Designing a minibinder against an Enterobacteriaceae acid-resistance protein

Target sequence: MKKILGVIFTATLLSAPLAQAEAPNKVIGDWTCEDFVALQETSRPVAVSYANALNHKDKPDSAVLNVKDIETVTPVIYQACSQKPQQSFTTVVHQEWDKFKKHL

Starting binder: MSEEFKKALKYFVKKSKNEDEFIAFFIEYIIELKRQGKLGRTEYTFEEIKKIYKELKKELKEEQ

In silico complex, binder last:
Amino acid sequence: MKKILGVIFTATLLSAPLAQAEAPNKVIGDWTCEDFVALQETSRPVAVSYANALNHKDKPDSAVLNVKDIETVTPVIYQACSQKPQQSFTTVVHQEWDKFKKHL
Amino acid sequence: MSEEFKKALKYFVKKSKNEDEFIAFFIEYIIELKRQGKLGRTEYTFEEIKKIYKELKKELKEEQ
């Protein structure tokens, strides 16, 4: 059973995949940065996309998935999260996304 | 939507246990297509991706 292998974070939450580091038993809204940096590289943009949607609290489904923006910001979020492993993942995503949009 | 793209998305529908799993497959796929220079449309909302999932699921059911 695969778990984080470029695979869906939802599958990680619902299954217990073991060829990888671990399957988080919590929703992305409860992740620390440590949970995020443990993901396989191919799963990181997915997690960032969902965290961005969650940060649109009134209208998460209206969150825009722009592929270029996701690819640009994901490594920045990864670096920030590596420096702050205990911080809330969605908080770091919000902060880094705001900085990214301001400097466009 | 191209036949190749739609075929891949139908495969993701069959593989997915729920809507969130499909969305993750979708995001991974369009990022990979972009890296290969094959991606057409570059922006979606989550609402649009969910609608695609529901429409393709209905199509697959009718093909049985």
């Amino acid at each position: 059973m695969k778990k984080i292998l470029g695979v869906i974070f939802t599958a990680t939450l619902l299954s217990a995949p073991l060829a990888q580091a671990e399957a988080p038993n919590k929703v992305i809204g409860d992740w620390t940065c440590e949970d995020f940096v443990a993901l396989q590289e191919t799963s990181r943009p997915v997690a960032v996309s969902y965290a961005n949607a969650l940060n649109h609290k009134d209208k998460p489904d209206s969150a825009v998935l722009n592929v270029k923006d996701i690819e640009t910001v994901t490594p920045v979020i990864y670096q920030a999260c590596s420096q702050k492993p205990q911080q809330s993942f969605t908080t770091v995503v919000h902060q880094e996304w705001d900085k990214f949009k301001k400097h466009l | 939507m191209s036949e190749e793209f739609k075929k891949a998305l139908k495969y993701f529908v069959k593989k997915s246990k729920n809507e969130d799993e499909f969305i993750a497959f979708f995001i991974e796929y369009i990022i990979e297509l972009k890296r290969q220079g094959k991606l057409g449309r570059t922006e979606y909302t989550f609402e649009e991706i969910k609608k695609i999932y529901k429409e393709l699921k209905k199509e697959l059911k009718e093909e049985q």

All structures and binding effects here were computed rather than measured.

1. E28I with T42G was predicted to outperform the starting binder. The binder's Glu28, in helix 2, had rested against the target's Val46, and isoleucine offered that greasy side chain a nonpolar partner, a plausible benefit. The loop residue Gly42 kept threonine's backbone hydrogen bond to the target's Val67. The binder also repositioned, and the pair became the current lead.

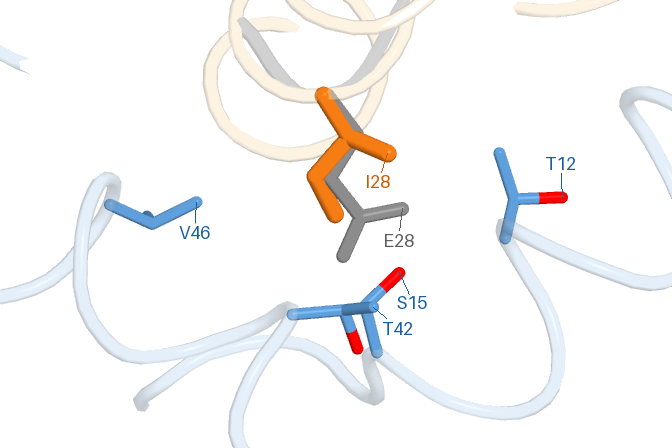
E28I near target Thr42 and Val46, with the old side chain gray, the new one orange and target residues blue. These views use one predicted model apiece and draw its polar contacts as dashes; the text goes by what most predictions agree on, which may be fewer bonds.

2. Swapped in together, D20N, I31M, E43S and E47D boosted predicted binding and were carried forward. In helix 2, Ile31 had touched the target's Pro45 and Glu71; the longer, flexible methionine also reached Val67 and Ile70, perhaps filling that patch better. Asn20 still hydrogen-bonded to target Tyr50, and Asp47 kept a backbone bond to target Asp61 despite their like charges. Ser43 gave up a hydrogen bond to target Asn66, and the binder's Arg35 lost its salt bridge to Glu71.

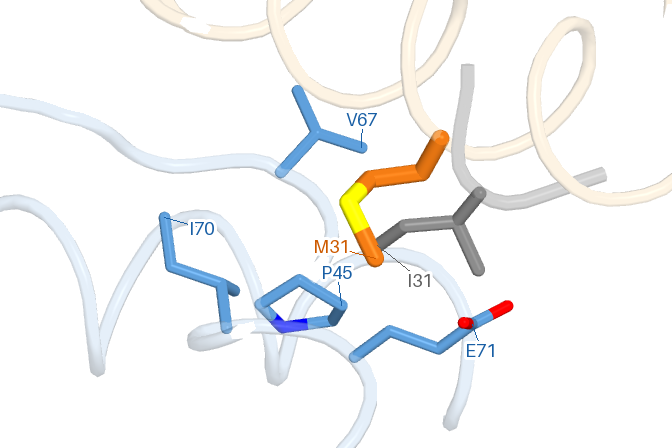
I31M with target Pro45, Val67, Ile70 and Glu71.

3. The binder with I23F and E32I was a far weaker predicted hit than the current lead. No reliable binding arrangement emerged. In helix 2, Ile23 had sat against the target's Tyr50, while Glu32 only grazed the target, so crowding by the new aromatic ring seemed the likelier cause.

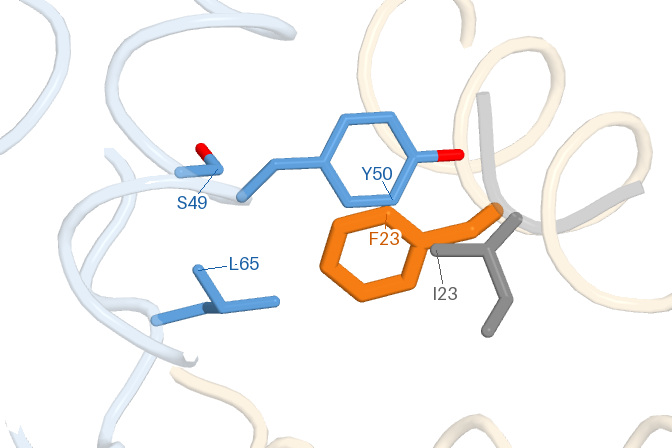
I23F with target Ser49, Tyr50 and Leu65.

4. Engineered into the current lead, I27V and I49L loosened modelled binding. Val27 met the same target residues as Ile27 (Pro45, Val46 and Leu65), but being a carbon shorter, it may have filled this hydrophobic space less snugly. Binder position 49, in helix 3, only brushed Leu65 either way.

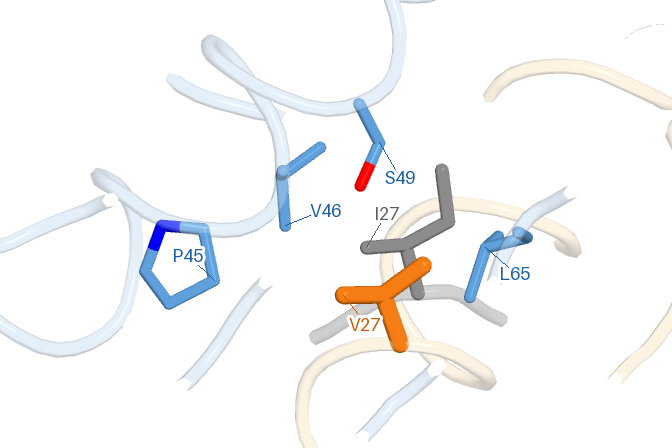
I27V with target Pro45, Val46, Ser49 and Leu65.

5. A variant carrying Y29Q and G42E underperformed the current lead in the predictions. Replacing Tyr29 in helix 2 with polar glutamine removed a contact with the target's Leu13. Glu42 retained the backbone bond to target Val67, although the loop may have preferred glycine's conformational freedom. Either edit could have been responsible.

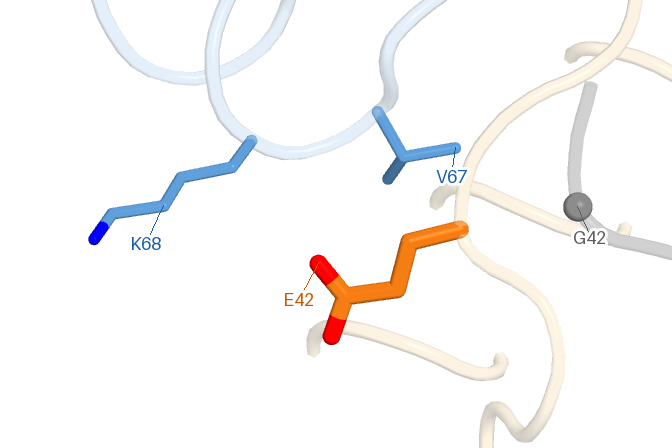
G42E with target Val67 and Lys68.

6. Introducing F12M, I30W, R35S and K50R severely impaired predicted binding, leaving no dependable model of the complex. The binder's Phe12 had touched target Leu13, Ile30 had leaned on Val67, and Lys50 had formed a salt bridge with Asp61; Arg35 had no consistent partner. Arginine conserved the charge at position 50, making bulky Trp30 the more obvious suspect, though it was never tested alone.

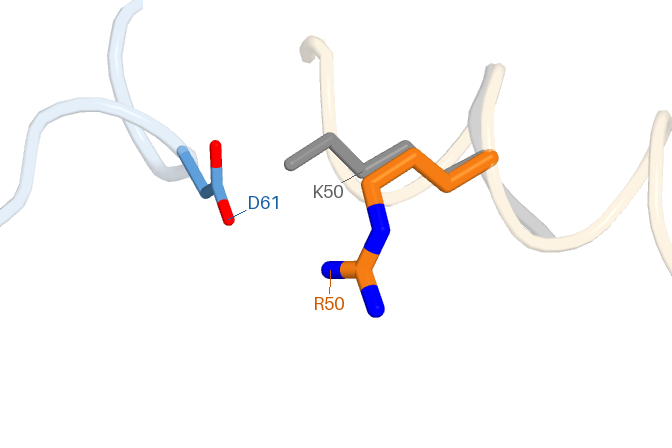
K50R with target Asp61.

7. K15L, K34E, G42K and I49V gave a weaker predicted hit than the current lead. In helix 2, Lys34 had formed a salt bridge with the target's Glu71. Reversing its charge traded that for one with target Lys68, possibly a poor exchange with acidic Glu71 nearby. Lys42 kept the backbone bond to Val67, binder positions 15 and 49 stayed marginal, and the binder sat differently, further blurring the cause.

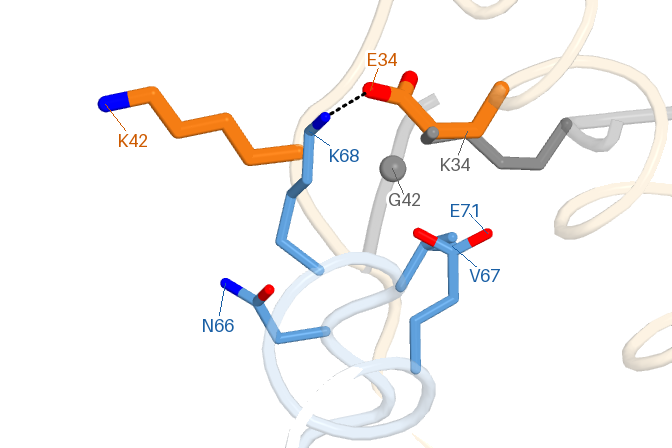
K34E and G42K with target Asn66, Val67, Lys68 and Glu71.

8. F25Y with E32D roughly preserved modelled binding, so the current lead stayed. Tyr25, in helix 2, touched the target's Leu14 in place of phenylalanine's partners, Pro17 and Leu18. The shorter Asp32 lost a faint contact with target Phe9. Neither original interaction looked essential.

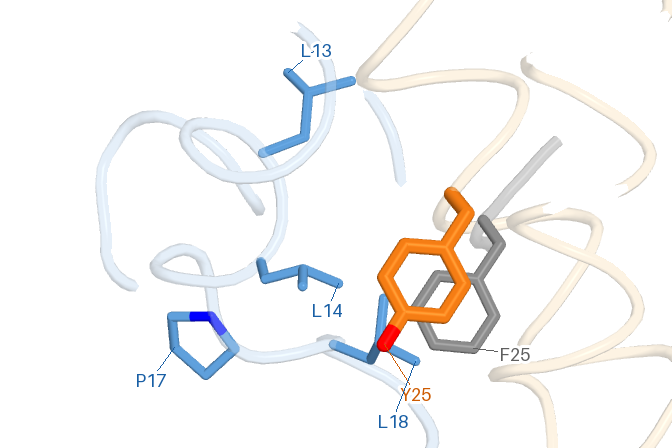
F25Y with target Leu13, Leu14, Pro17 and Leu18.

9. The design carrying N20M and F46N was predicted to fall far short of the current lead, with no trustworthy placement on the target. Phe46, in helix 3, had nestled among the target's Ser49, Tyr50, Ala53, Asp61 and Leu65. Small, polar asparagine probably could not replace that ring, while methionine lacked the amide with which Asn20 had bonded to Tyr50.

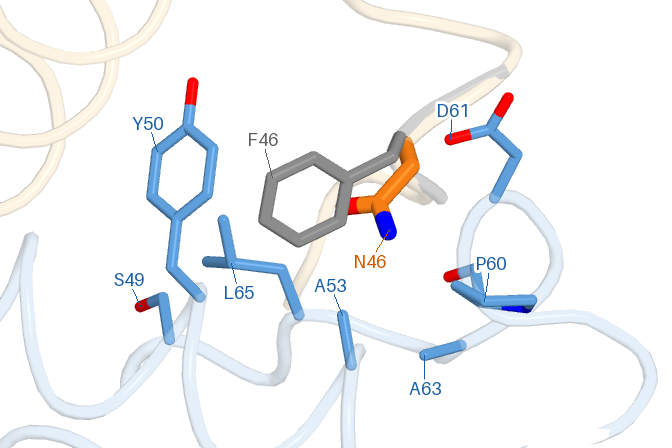
F46N with target Ser49, Tyr50, Ala53, Asp61 and Leu65.

10. Swapping in F25L and L39K sharply impaired computed binding. Leu25 no longer reached the target's Pro17 and Leu18, and charged Lys39 abandoned the loop's hydrophobic contact with target Val67. The binder moved, and its Asn20 lost the hydrogen bond to Tyr50. Since trial 8 had tolerated different contacts at position 25, L39K looked more suspicious.

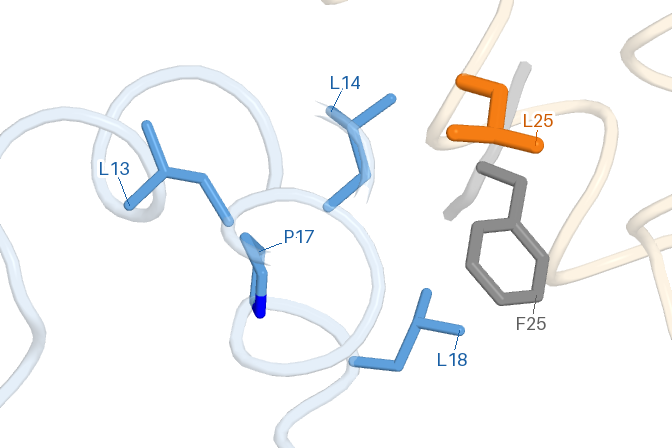
F25L with target Leu13, Leu14, Pro17 and Leu18.

11. The binder with E32D and I49L was predicted to be a comparable hit to the current lead and was not adopted. Asp32 had no lasting target partner, and Leu49 skimmed the target's Leu65 just as isoleucine had. Tolerance of I49L here pointed to I27V as the likely problem in trial 4.

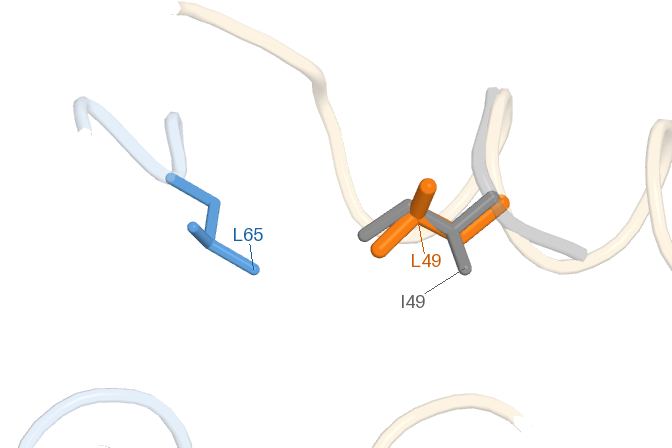
I49L with target Leu65.

12. E32A with R35K left modelled binding about level, and the current lead was retained. Ala32 dropped the glancing contact with target Phe9, while Lys35 gained one with target Glu71. Although the binder settled differently, these helix 2 positions appeared peripheral.

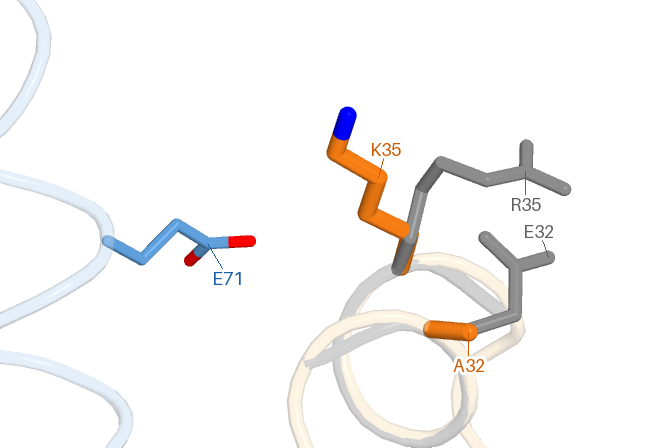
R35K and E32A with target Glu71.

13. A variant carrying A24Q and F25M was predicted to outperform the current lead and replaced it. Ala24 had touched the target's Val46; the longer glutamine also lay against Tyr50, which the binder's Ile27 now contacted too. Met25 let go of target Pro17 and Leu18. Better coverage of the tyrosine ring offered a plausible explanation, though the edits were not separated.

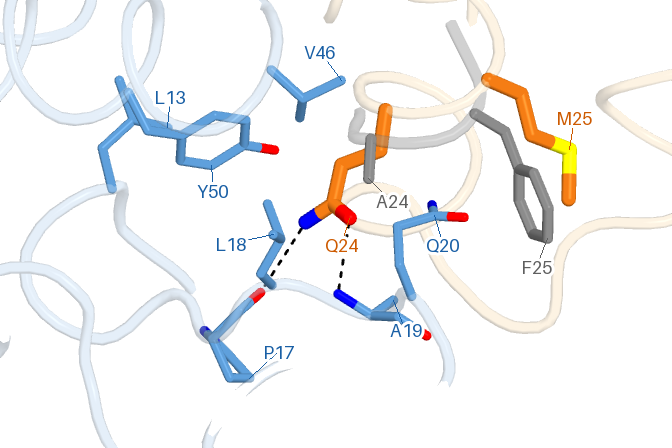
A24Q and F25M with target Pro17, Leu18, Val46 and Tyr50.

14. Together, N20Y, Q24V, G42F and F46K drastically impaired predicted binding, and no credible complex was found. The edits replaced the binder's Asn20 and Gln24, both partners of target Tyr50, put bulk into the loop beside target Val67, and substituted a charged chain for the Phe46 ring. As in trial 9, losing that ring was a likely contributor, but position 20 changed both times as well.

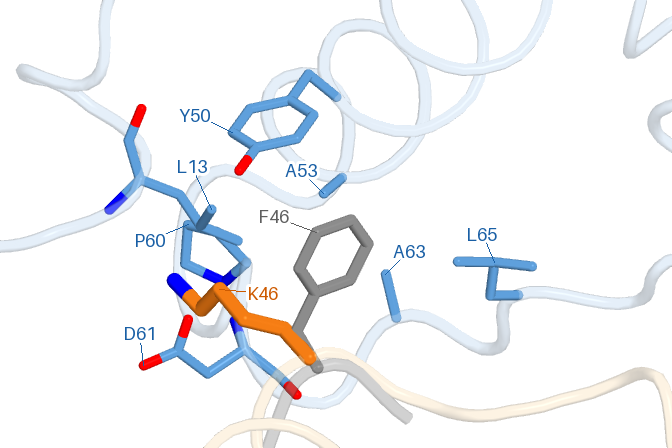
F46K with target Tyr50, Ala53, Asp61 and Leu65.

15. N20T with D47S produced a weaker predicted hit than the current lead. The shorter Thr20 lost asparagine's hydrogen bond and only grazed the target's Tyr50, and the binder's Gln24 and Ile27 also lost touch with that ring. Ser47 kept the backbone bond to target Asp61 and removed a like-charge pairing, so the trouble probably lay around Tyr50.

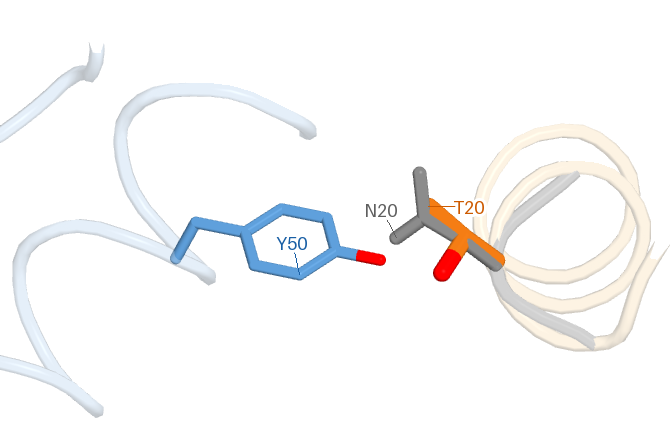
N20T with target Tyr50.

16. Engineered back into the current lead, M31I and S43E loosened modelled binding. Ile31 kept the target's Pro45 and Glu71 but lost Val67 and Ile70. Glu43, in the binder's strand, recovered its hydrogen bond to target Asn66, and the binder's Arg35 regained its salt bridge to Glu71. These gains did not compensate, suggesting that methionine's hydrophobic reach mattered more.

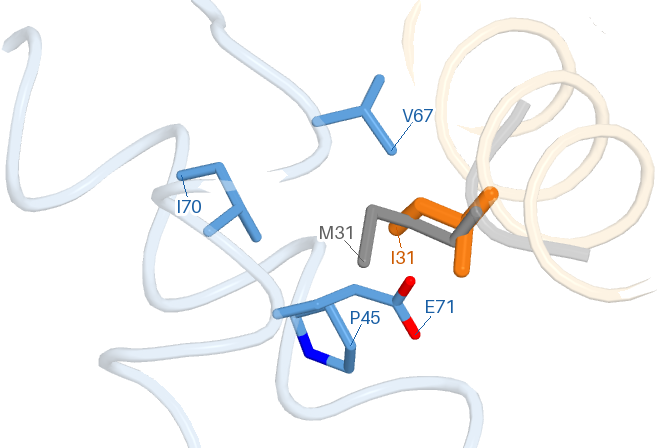
M31I with target Pro45, Val67, Ile70 and Glu71.

The best design overall came from trial 13 and carried D20N, A24Q, F25M, E28I, I31M, T42G, E43S and E47D. It was predicted to bind far better than the start, with a confidently modelled interface.

Final binder: MSEEFKKALKYFVKKSKNENEFIQMFIIYIMELKRQGKLGRGSYTFDEIKKIYKELKKELKEEQ

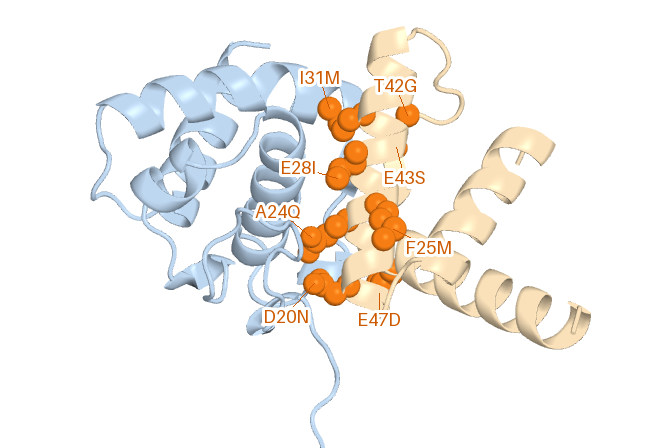
The final complex, with the target pale blue, the binder pale orange and side chains that differ from the start as orange spheres.

The predictions favored a largely nonpolar face on binder helix 2: isoleucines at 23, 27, 28 and 30 against the target's Tyr50, Val46, Leu65 and Val67, and a long, flexible Met31 reaching Pro45 and Ile70. Binder Leu39 added cover over Val67, and Phe46 supplied a ring between target Tyr50, Ala53 and Leu65.

Around that core, the favored design used Asn20 to hydrogen-bond to target Tyr50 and Gln24 to lie against it, with Lys34 and Lys50 pairing with target Glu71 and Asp61. Backbone bonds from binder Gly42, Tyr44 and Phe46 ran along target Val67, Leu65 and Asp61. Binder positions 25, 32, 35 and 49 tolerated some variation.

Because edits always came in groups, the cautions are inferences. The predictions argued against aromatic bulk at binder positions 23 and 30, shortening Ile27 or Met31, polar or charged replacements for Leu39 and Phe46, reversing Lys34's charge, giving Gly42 a large side chain, and losing the hydrogen bond from position 20.